The target is bacterial small ribosomal subunit protein uS5.

Target sequence: MLTPKNSKERRNTSRPPRGANRQAADSKNTLTDKVVFINRCAKVVKGGRRFSFSALIVSGDRQGRVGVGFGKANEVSEAIRKATVAAHKCLLNVAITANTLPHEVVGEFGGGRVLLRPASPGTGVIAGGGVRAMMEVVGIRDVLAKSLGSSNPTNVVKATLNALTTLRKREQVDQVRGKTTPFQGFLAAG

Starting minibinder sequence: DDDEEEDEIMDKMVALINEAAQNGGFSKKQMRAFRALAKEAKEKGFKLNEKFMKDMKEFMKKYFGQ

Computed backbone of the complex, before any changes:
Amino acid sequence: MLTPKNSKERRNTSRPPRGANRQAADSKNTLTDKVVFINRCAKVVKGGRRFSFSALIVSGDRQGRVGVGFGKANEVSEAIRKATVAAHKCLLNVAITANTLPHEVVGEFGGGRVLLRPASPGTGVIAGGGVRAMMEVVGIRDVLAKSLGSSNPTNVVKATLNALTTLRKREQVDQVRGKTTPFQGFLAAG
Amino acid sequence: DDDEEEDEIMDKMVALINEAAQNGGFSKKQMRAFRALAKEAKEKGFKLNEKFMKDMKEFMKKYFGQ
């Protein structure tokens, strides 16, 4: 009786502005979903045992779109379903070039820090668990990645997402700044 | 007693799934381990494991292929 929906107005948070709903998403481009991590929490309560499952899902169209979703439920399939729906609602466009990154980038979230470096064709995805899943679903085929902080899967995946969303193509960099000193220099130095 | 065994089976299955997620799929060894856990749960008739097992089978179909 007390699930007052007034606590949140998620209704009007229907997906972000459409930048991401292009024809590629419309054209039945197959979204690839990957489970990064499942967590189980069990509680002993009056009336028996109570379980809670959470799932961390990454989704993408392998053409530069990627989303991360988290879901929680009393059943694994429901947690996965909720997380998958969440990931599909939050697909973001990522600037990728020739199956790799346009430039080196670091992303952070919580205690997680992820370094992503462009790689030449044929290098493959050199990355651990969650970062690898993100690269695979977004369509990056050549990348060098290192997790530099917490190994918490959620923080790692969200740090990776933050890194990806800061990527800019060469053209975008030139338009944004006067293209004096390469900004990559200070990332590599620090 | 039975609740502890059920929890152990579920924890082991979740651990296998997380390991497979990191590796991009189940290995033959992991698949055998998963099937052994599924057989144990079925033989013991755990109701929570039955529901959990249904969810796991659907998950395996969707993400790993049996």
């Amino acid at each position: 009786m007390l699930t007052p929906k007034n606590s949140k107005e998620r209704r009007n948070t229907s997906r972000p502005p459409r930048g991401a709903n292009r024809q590629a998403a419309d054209s039945k481009n197959t979204l690839t979903d990957k489970v990064v991590f499942i967590n189980r929490c069990a509680k002993v309560v009056k009336g028996g045992r109570r379980f809670s499952f959470s799932a961390l899902i990454v989704s993408g169209d392998r053409q530069g779109r990627v989303g991360v979703g988290f879901g929680k439920a009393n059943e694994v399939s429901e947690a996965i379903r909720k997380a998958t729906v969440a990931a599909h609602k939050c697909l973001l466009n990522v600037a990728i070039t020739a199956n790799t990154l346009p430039h080196e980038v670091v992303g952070e979230f919580g205690g997680g820090r992820v370094l992503l470096r462009p790689a030449s064709p044929g290098t493959g995805v050199i990355a651990g668990g969650g970062v690898r899943a993100m690269m695979e679903v977004v369509g990056i085929r050549d990348v060098l990645a290192k997790s530099l902080g917490s190994s918490n899967p959620t923080n790692v995946v969200k740090a990776t997402l933050n890194a990806l969303t800061t990527l800019r193509k060469r053209e975008q960099v030139d338009q944004v700044r006067g293209k004096t000193t390469p900004f990559q220099g200070f990332l590599a130095a620090g | 007693d039975d609740d502890e065994e059920e929890d152990e089976i579920m924890d082991k299955m979740v651990a296998l799934i997380n390991e497979a997620a990191q590796n991009g799929g189940f290995s033959k060894k992991q698949m055998r381990a998963f099937r052994a856990l599924a057989k144990e749960a079925k033989e013991k008739g755990f109701k929570l494991n039955e529901k959990f097992m249904k969810d796991m089978k659907e998950f395996m179909k969707k993400y790993f292929g049996q």

All structures and binding effects described here are computed predictions, not experimental measurements.

## Mutant 1: F26M

Would F26M be preferred over the starting sequence for engaging the target? No, predicted binding is about the same. Neither side chain makes a lasting target contact from this binder loop. Binder D55 gains a hydrogen bond to the backbone of target S77, without evident benefit. The starting design remains the parent sequence, on which the next mutant is built.

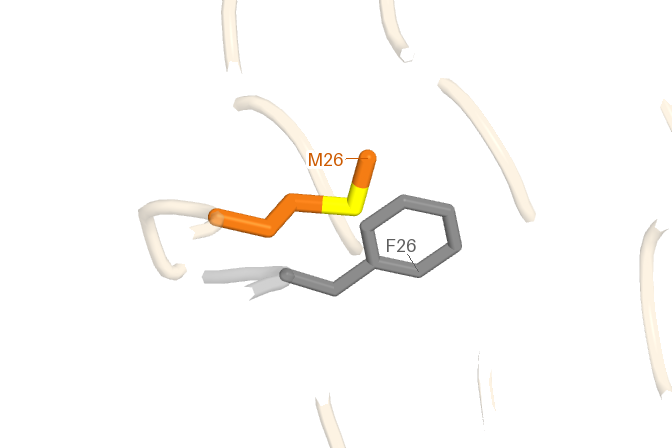
F26M, with the old side chain gray and the new one orange; target residues, blue in close-ups, are too distant to appear here. Each close-up shows one of several predicted models, with close polar atoms joined by dashes; the text counts only contacts that most of the models share.

## Mutant 2: V14I

Does V14I help or hurt? Neither, in the prediction. In the binder's first helix, valine rests against target I38, while isoleucine also reaches R40 and F53. The extra contact brings no clear gain, so valine stays.

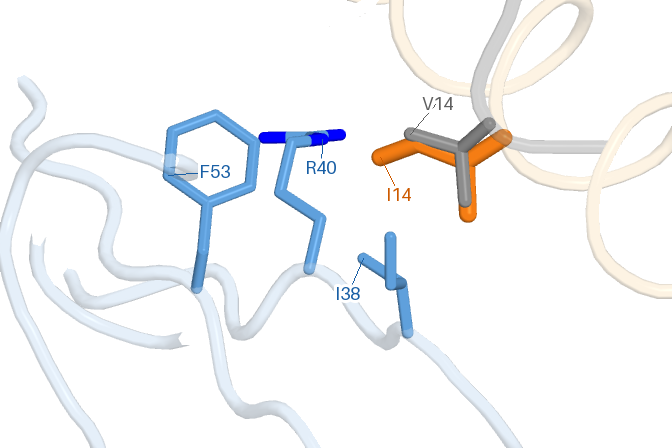
V14I beside target I38, R40 and F53.

## Mutant 3: Y63E

What is the expected effect of Y63E on binding? Essentially none. The tyrosine in the binder's third helix lies against target V35 and I80, whereas glutamate only grazes target D33. The ring's hydrophobic contacts seem dispensable, but the parent sequence is unchanged.

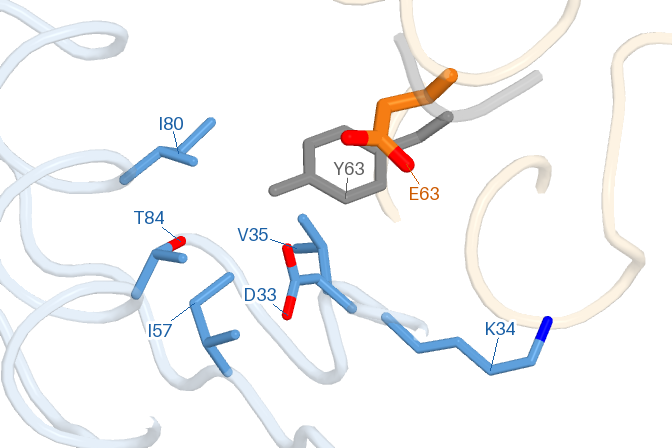
Y63E with nearby target residues, including D33, V35 and I80.

## Mutant 4: A15P/A21G/N49S

How does A15P/A21G/N49S compare with the parent sequence? Its predicted affinity falls far short, and it is dropped. Binder A15 and N49 have no stable target contacts, and A21 only brushes target V35 and V36. The mutant cannot be placed reliably on the target. Proline and glycine both tend to destabilize helices, so damage to the first helix is plausible, though no substitution is tested alone.

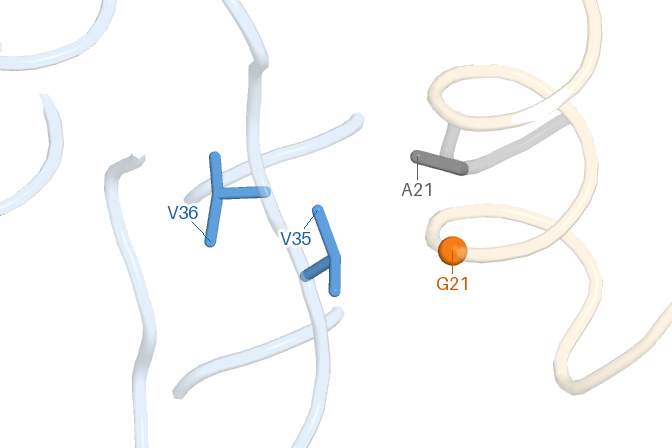
A21G beside target V35 and V36.

## Mutant 5: A21L

Is A21L predicted to strengthen or weaken binding? It is predicted to strengthen it. Where alanine hardly reaches the target from the first helix, leucine settles against V35 on a target strand. The longer side chain probably buries more of this hydrophobic surface. A21L joins the parent sequence.

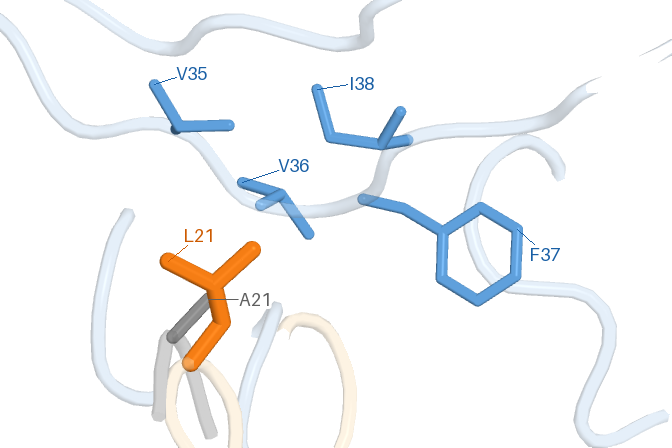
A21L alongside target V35, V36, F37 and I38.

## Mutant 6: Y63E with L21

Would Y63E be preferred now that the binder carries L21? No, the two sequences are expected to bind about equally well. Tyrosine's packing against target V35 dwindles to a light touch with glutamate, while binder Q22 gains contact with target G129. Tyrosine stays.

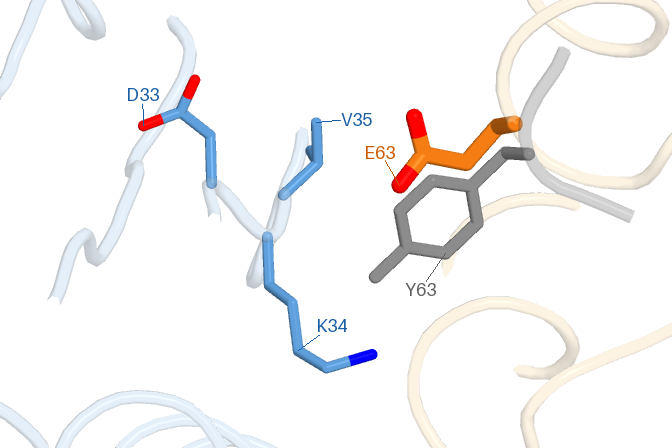
Y63E near target D33, K34 and V35.

## Mutant 7: Q22A

Does Q22A help or hurt? Neither, as modelled. Near the end of the first helix, glutamine skims target V36, G129 and G130, and alanine skims only G129. There seems to be little side-chain interaction to lose, and the parent sequence keeps Q22.

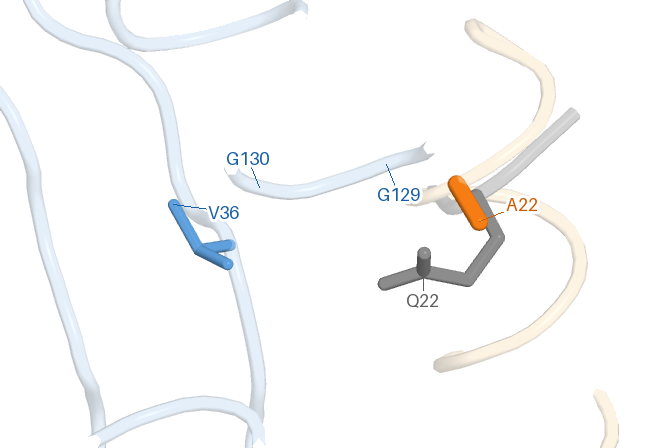
Q22A with target V36, G129 and G130.

## Mutant 8: V14I/L48A/Y63E

What should we expect from V14I/L48A/Y63E? It is expected to enhance binding. Binder position 14 shifts its contact from target I38 to R40. In the third helix, alanine at 48 still meets target F51, while position 63 trades packing on target V35 for glancing contacts with D33, K34 and V35.

These contacts do not readily explain the gain. V14I and Y63E each make little difference alone, but that does not single out L48A, since the substitutions may act together. All three are carried forward.

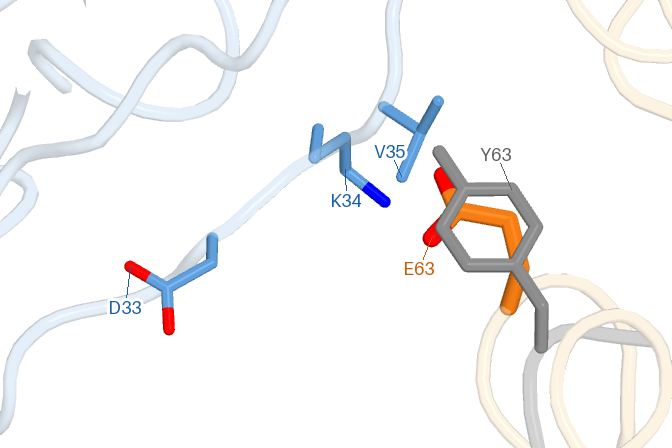
Y63E, one of the three substitutions, beside target D33, K34 and V35.

## Mutant 9: D7L/M10R/Q22F

How does D7L/M10R/Q22F measure up to the parent sequence? It falls short in predicted affinity. All three substitutions lie in the first helix. Leucine at 7 touches target R40 and F51 but gives up aspartate's salt bridge to R49. Methionine at 10 nestles against target R40, F51 and F53, whereas arginine scarcely reaches F53. Phenylalanine at 22 keeps the contacts with target G129 and adds a backbone hydrogen bond to R132.

Binder E6 also loses its salt bridge to target R49, and binder A48 its contact with target F51. Making the binder more positive beside two target arginines, while losing packing, is a likely cause. The mutant is set aside.

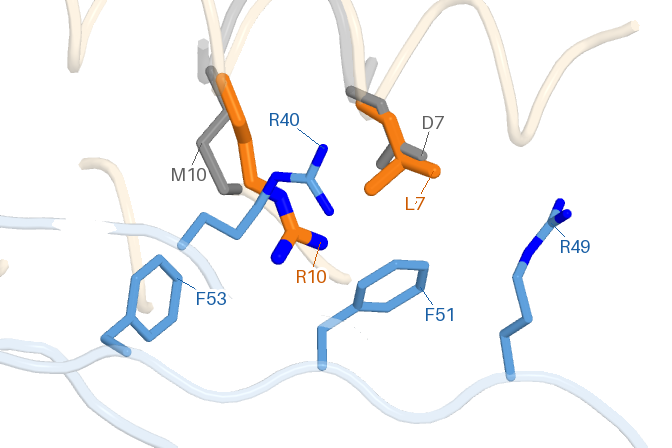
D7L and M10R among target R40, R49, F51 and F53.

## Mutant 10: F59V

Does F59V strengthen or weaken predicted binding? It strengthens it. This third-helix position moves its packing from target V35 and I80 to I38. Binder E63 now lies against target V35 and hydrogen-bonds to its backbone, and binder K51 gains contact with target E75. The smaller side chain may let the helix seat more snugly. F59V enters the parent sequence.

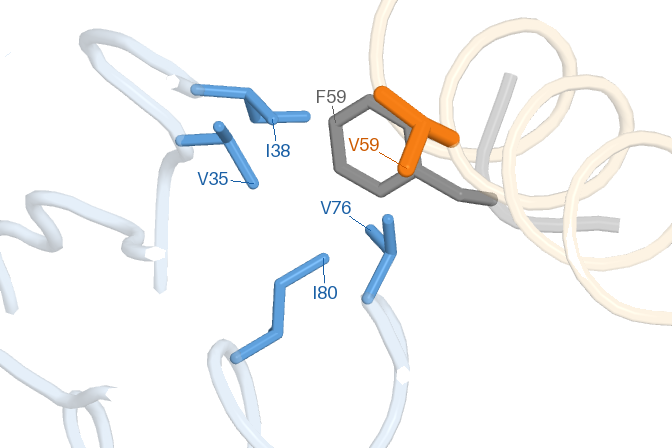
F59V with target V35, I38, V76 and I80.

## Mutant 11: D7I/D11Y/N18L

Would D7I/D11Y/N18L be preferred over the parent sequence? No, the parent sequence is predicted to bind far better and is retained. In its first helix, D7 forms salt bridges with target R40 and R49, binder D11 pairs with target R40, and binder N18 hydrogen-bonds to the backbone of target I38. The replacements cannot reproduce this set of interactions, which may be why the mutant has no dependable bound arrangement.

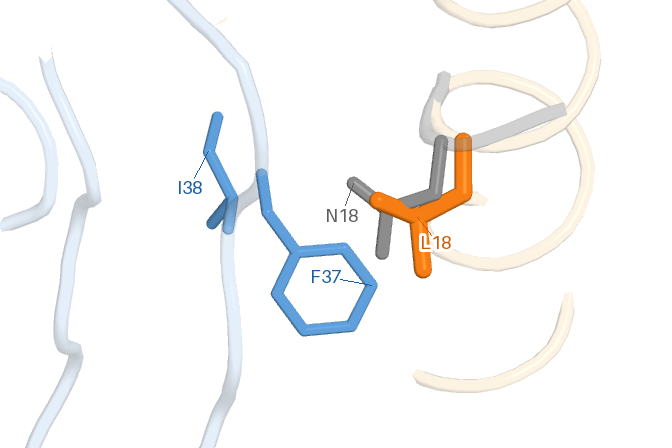
N18L near target F37 and I38, with the mutant laid onto the parent sequence's pose.

## Mutant 12: D3E/A48P/V59F

Does D3E/A48P/V59F help or hurt? It hurts predicted binding badly. In the first helix, glutamate at 3 keeps the salt bridge to target R49, but the backbone hydrogen bond is lost. Proline at 48 loses alanine's faint contact with target F51 and may distort the third helix. Phenylalanine at 59 reaches target V35, I38 and I80, while binder E63 loses its hydrogen bond to target V35. Undoing F59V probably contributes, though the shares cannot be separated. None is kept.

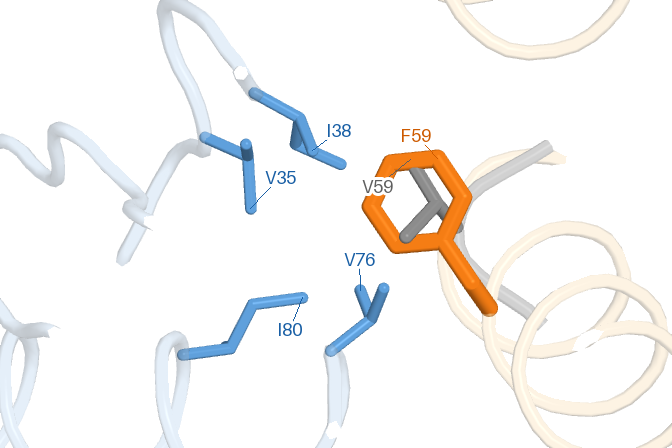
V59F among target V35, I38, V76 and I80.

## Mutant 13: E63Y

What is the expected effect of restoring tyrosine with E63Y? It is expected to diminish binding. Both side chains lie against target K34 and V35, but only glutamate hydrogen-bonds to the V35 backbone. Renewed contact between binder M10 and target F53 does not make up the difference. Glutamate lacks that bond in the earlier Y63E mutants, which suggests that its advantage depends on its surroundings, including binder V59. E63 stays.

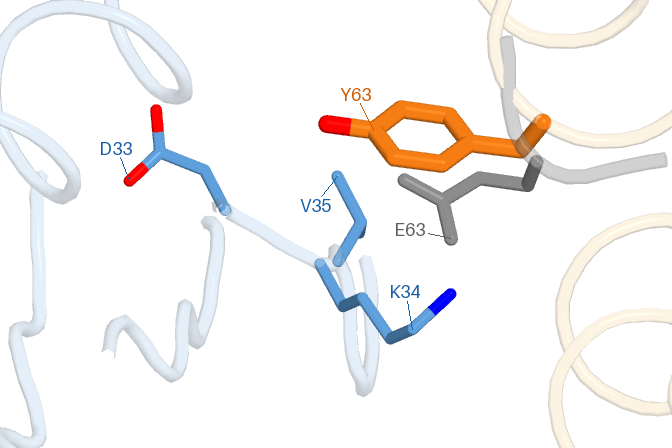
E63Y beside target D33, K34 and V35.

## Mutant 14: E19K

How does E19K compare with the parent sequence? It matches it closely in predicted affinity. Neither residue holds a contact with the target from this first-helix position, which probably explains why reversing the charge matters so little. E19 is retained.

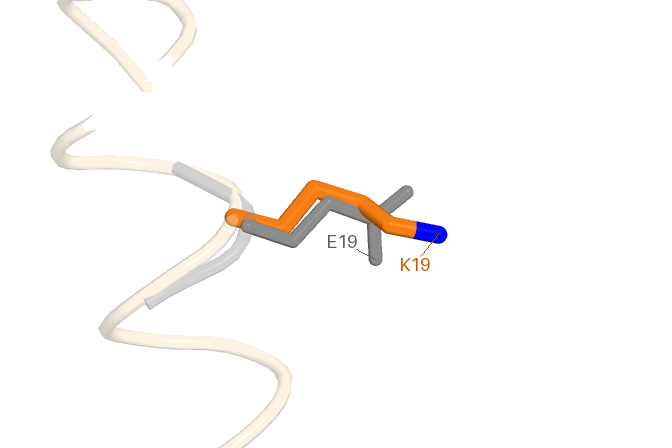
E19K, with no target residue near enough to draw.

## Mutant 15: D7Q/N18L/D55W

Is D7Q/N18L/D55W predicted to strengthen or weaken binding? It is predicted to weaken it greatly, leaving no trustworthy model of the complex. Glutamine at 7 removes the charge that pairs with target R40 and R49, and leucine at 18 has no side-chain group to hydrogen-bond with target I38.

In the third helix, binder D55 sits near the like-charged target E75, but it hydrogen-bonds to the backbone of target V76 and S77 and to the S77 side chain. Bulky tryptophan is unlikely to preserve that network. Any of these losses could matter, and the mutant is discarded.

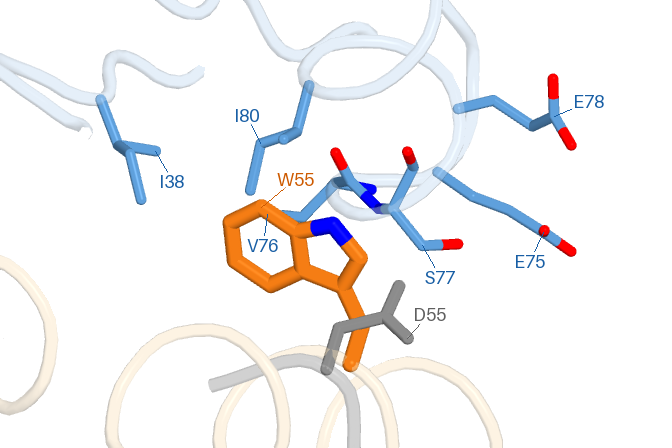
D55W near target E75, V76 and S77, with the mutant laid onto the parent sequence's pose.

## Mutant 16: G25R/E40K/N49L

Would G25R/E40K/N49L be preferred for engaging the target? Yes, it is predicted to bind better. Binder positions 25, in a loop, and 40, in the second helix, make no persistent target contact before or after. In the third helix, leucine at 49 packs against target F51, which asparagine does not, and binder M10 regains target F53. Better coverage of this aromatic patch is a reasonable explanation, though the other two substitutions could contribute indirectly. All three join the parent sequence.

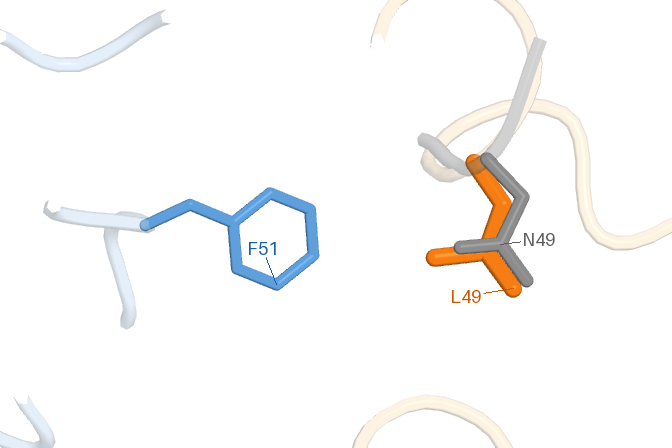
N49L beside target F51.

## Mutant 17: A48L

Does A48L help or hurt? Neither, by prediction. Alanine already contacts target F51, and leucine adds target R49 without a clear benefit. Extra bulk seems unnecessary at this third-helix position, so A48 stays.

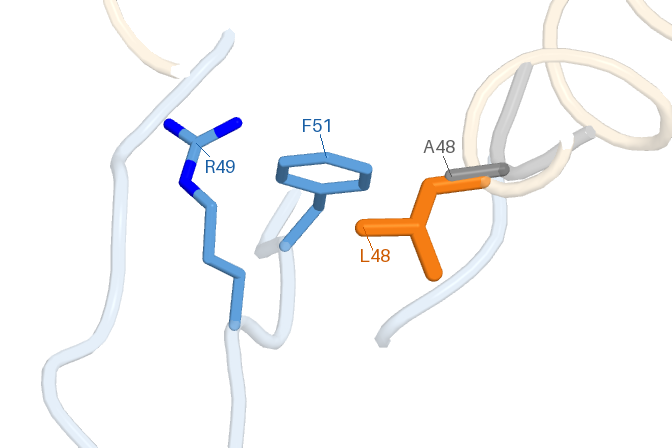
A48L with target R49 and F51.

## What the target wants

The best design carries V14I/A21L/G25R/E40K/L48A/N49L/F59V/Y63E. It has a confidently modelled interface and is predicted to bind far better than the starting design.

Final sequence: DDDEEEDEIMDKMIALINEALQNGRFSKKQMRAFRALAKKAKEKGFKALEKFMKDMKEVMKKEFGQ

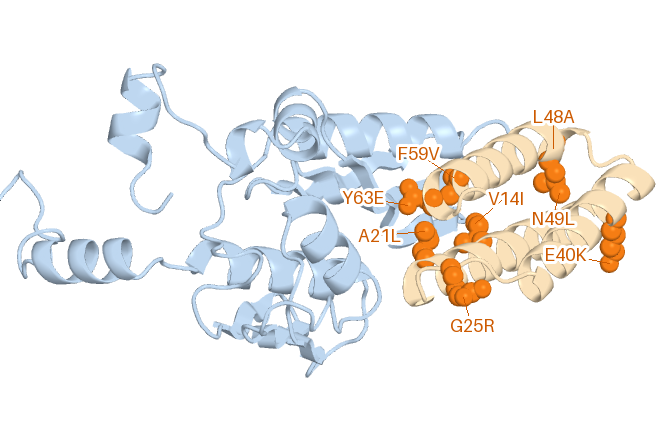
The final complex, with the target pale blue, the binder pale orange and side chains that differ from the start shown as orange spheres.

The predictions favor a binder whose first and third helices combine hydrophobic packing with well-placed polar groups. Acidic binder residues D3, D7 and D11 meet target R40 and R49. Hydrophobic binder residues M10, I14, L49, F52 and M56 cover target I38, F51, F53 and V76. Size preferences are local: leucine is favored over alanine at binder position 21, against target V35, but valine over phenylalanine at 59, against target I38. Binder position 48 accepts either alanine or leucine.

The favored design also hydrogen-bonds to the target's backbone, with binder N18 reaching target I38, binder D55 reaching target V76 and S77, and binder E63 reaching target V35. Of these, only E63 is tested by single substitutions.

The predictions argue against stripping out these acidic and polar groups, putting positive charge beside the target's arginines, or introducing proline or glycine into the contacting helices, although each warning rests on mutants with several substitutions. Added contact alone does not reliably improve predicted binding.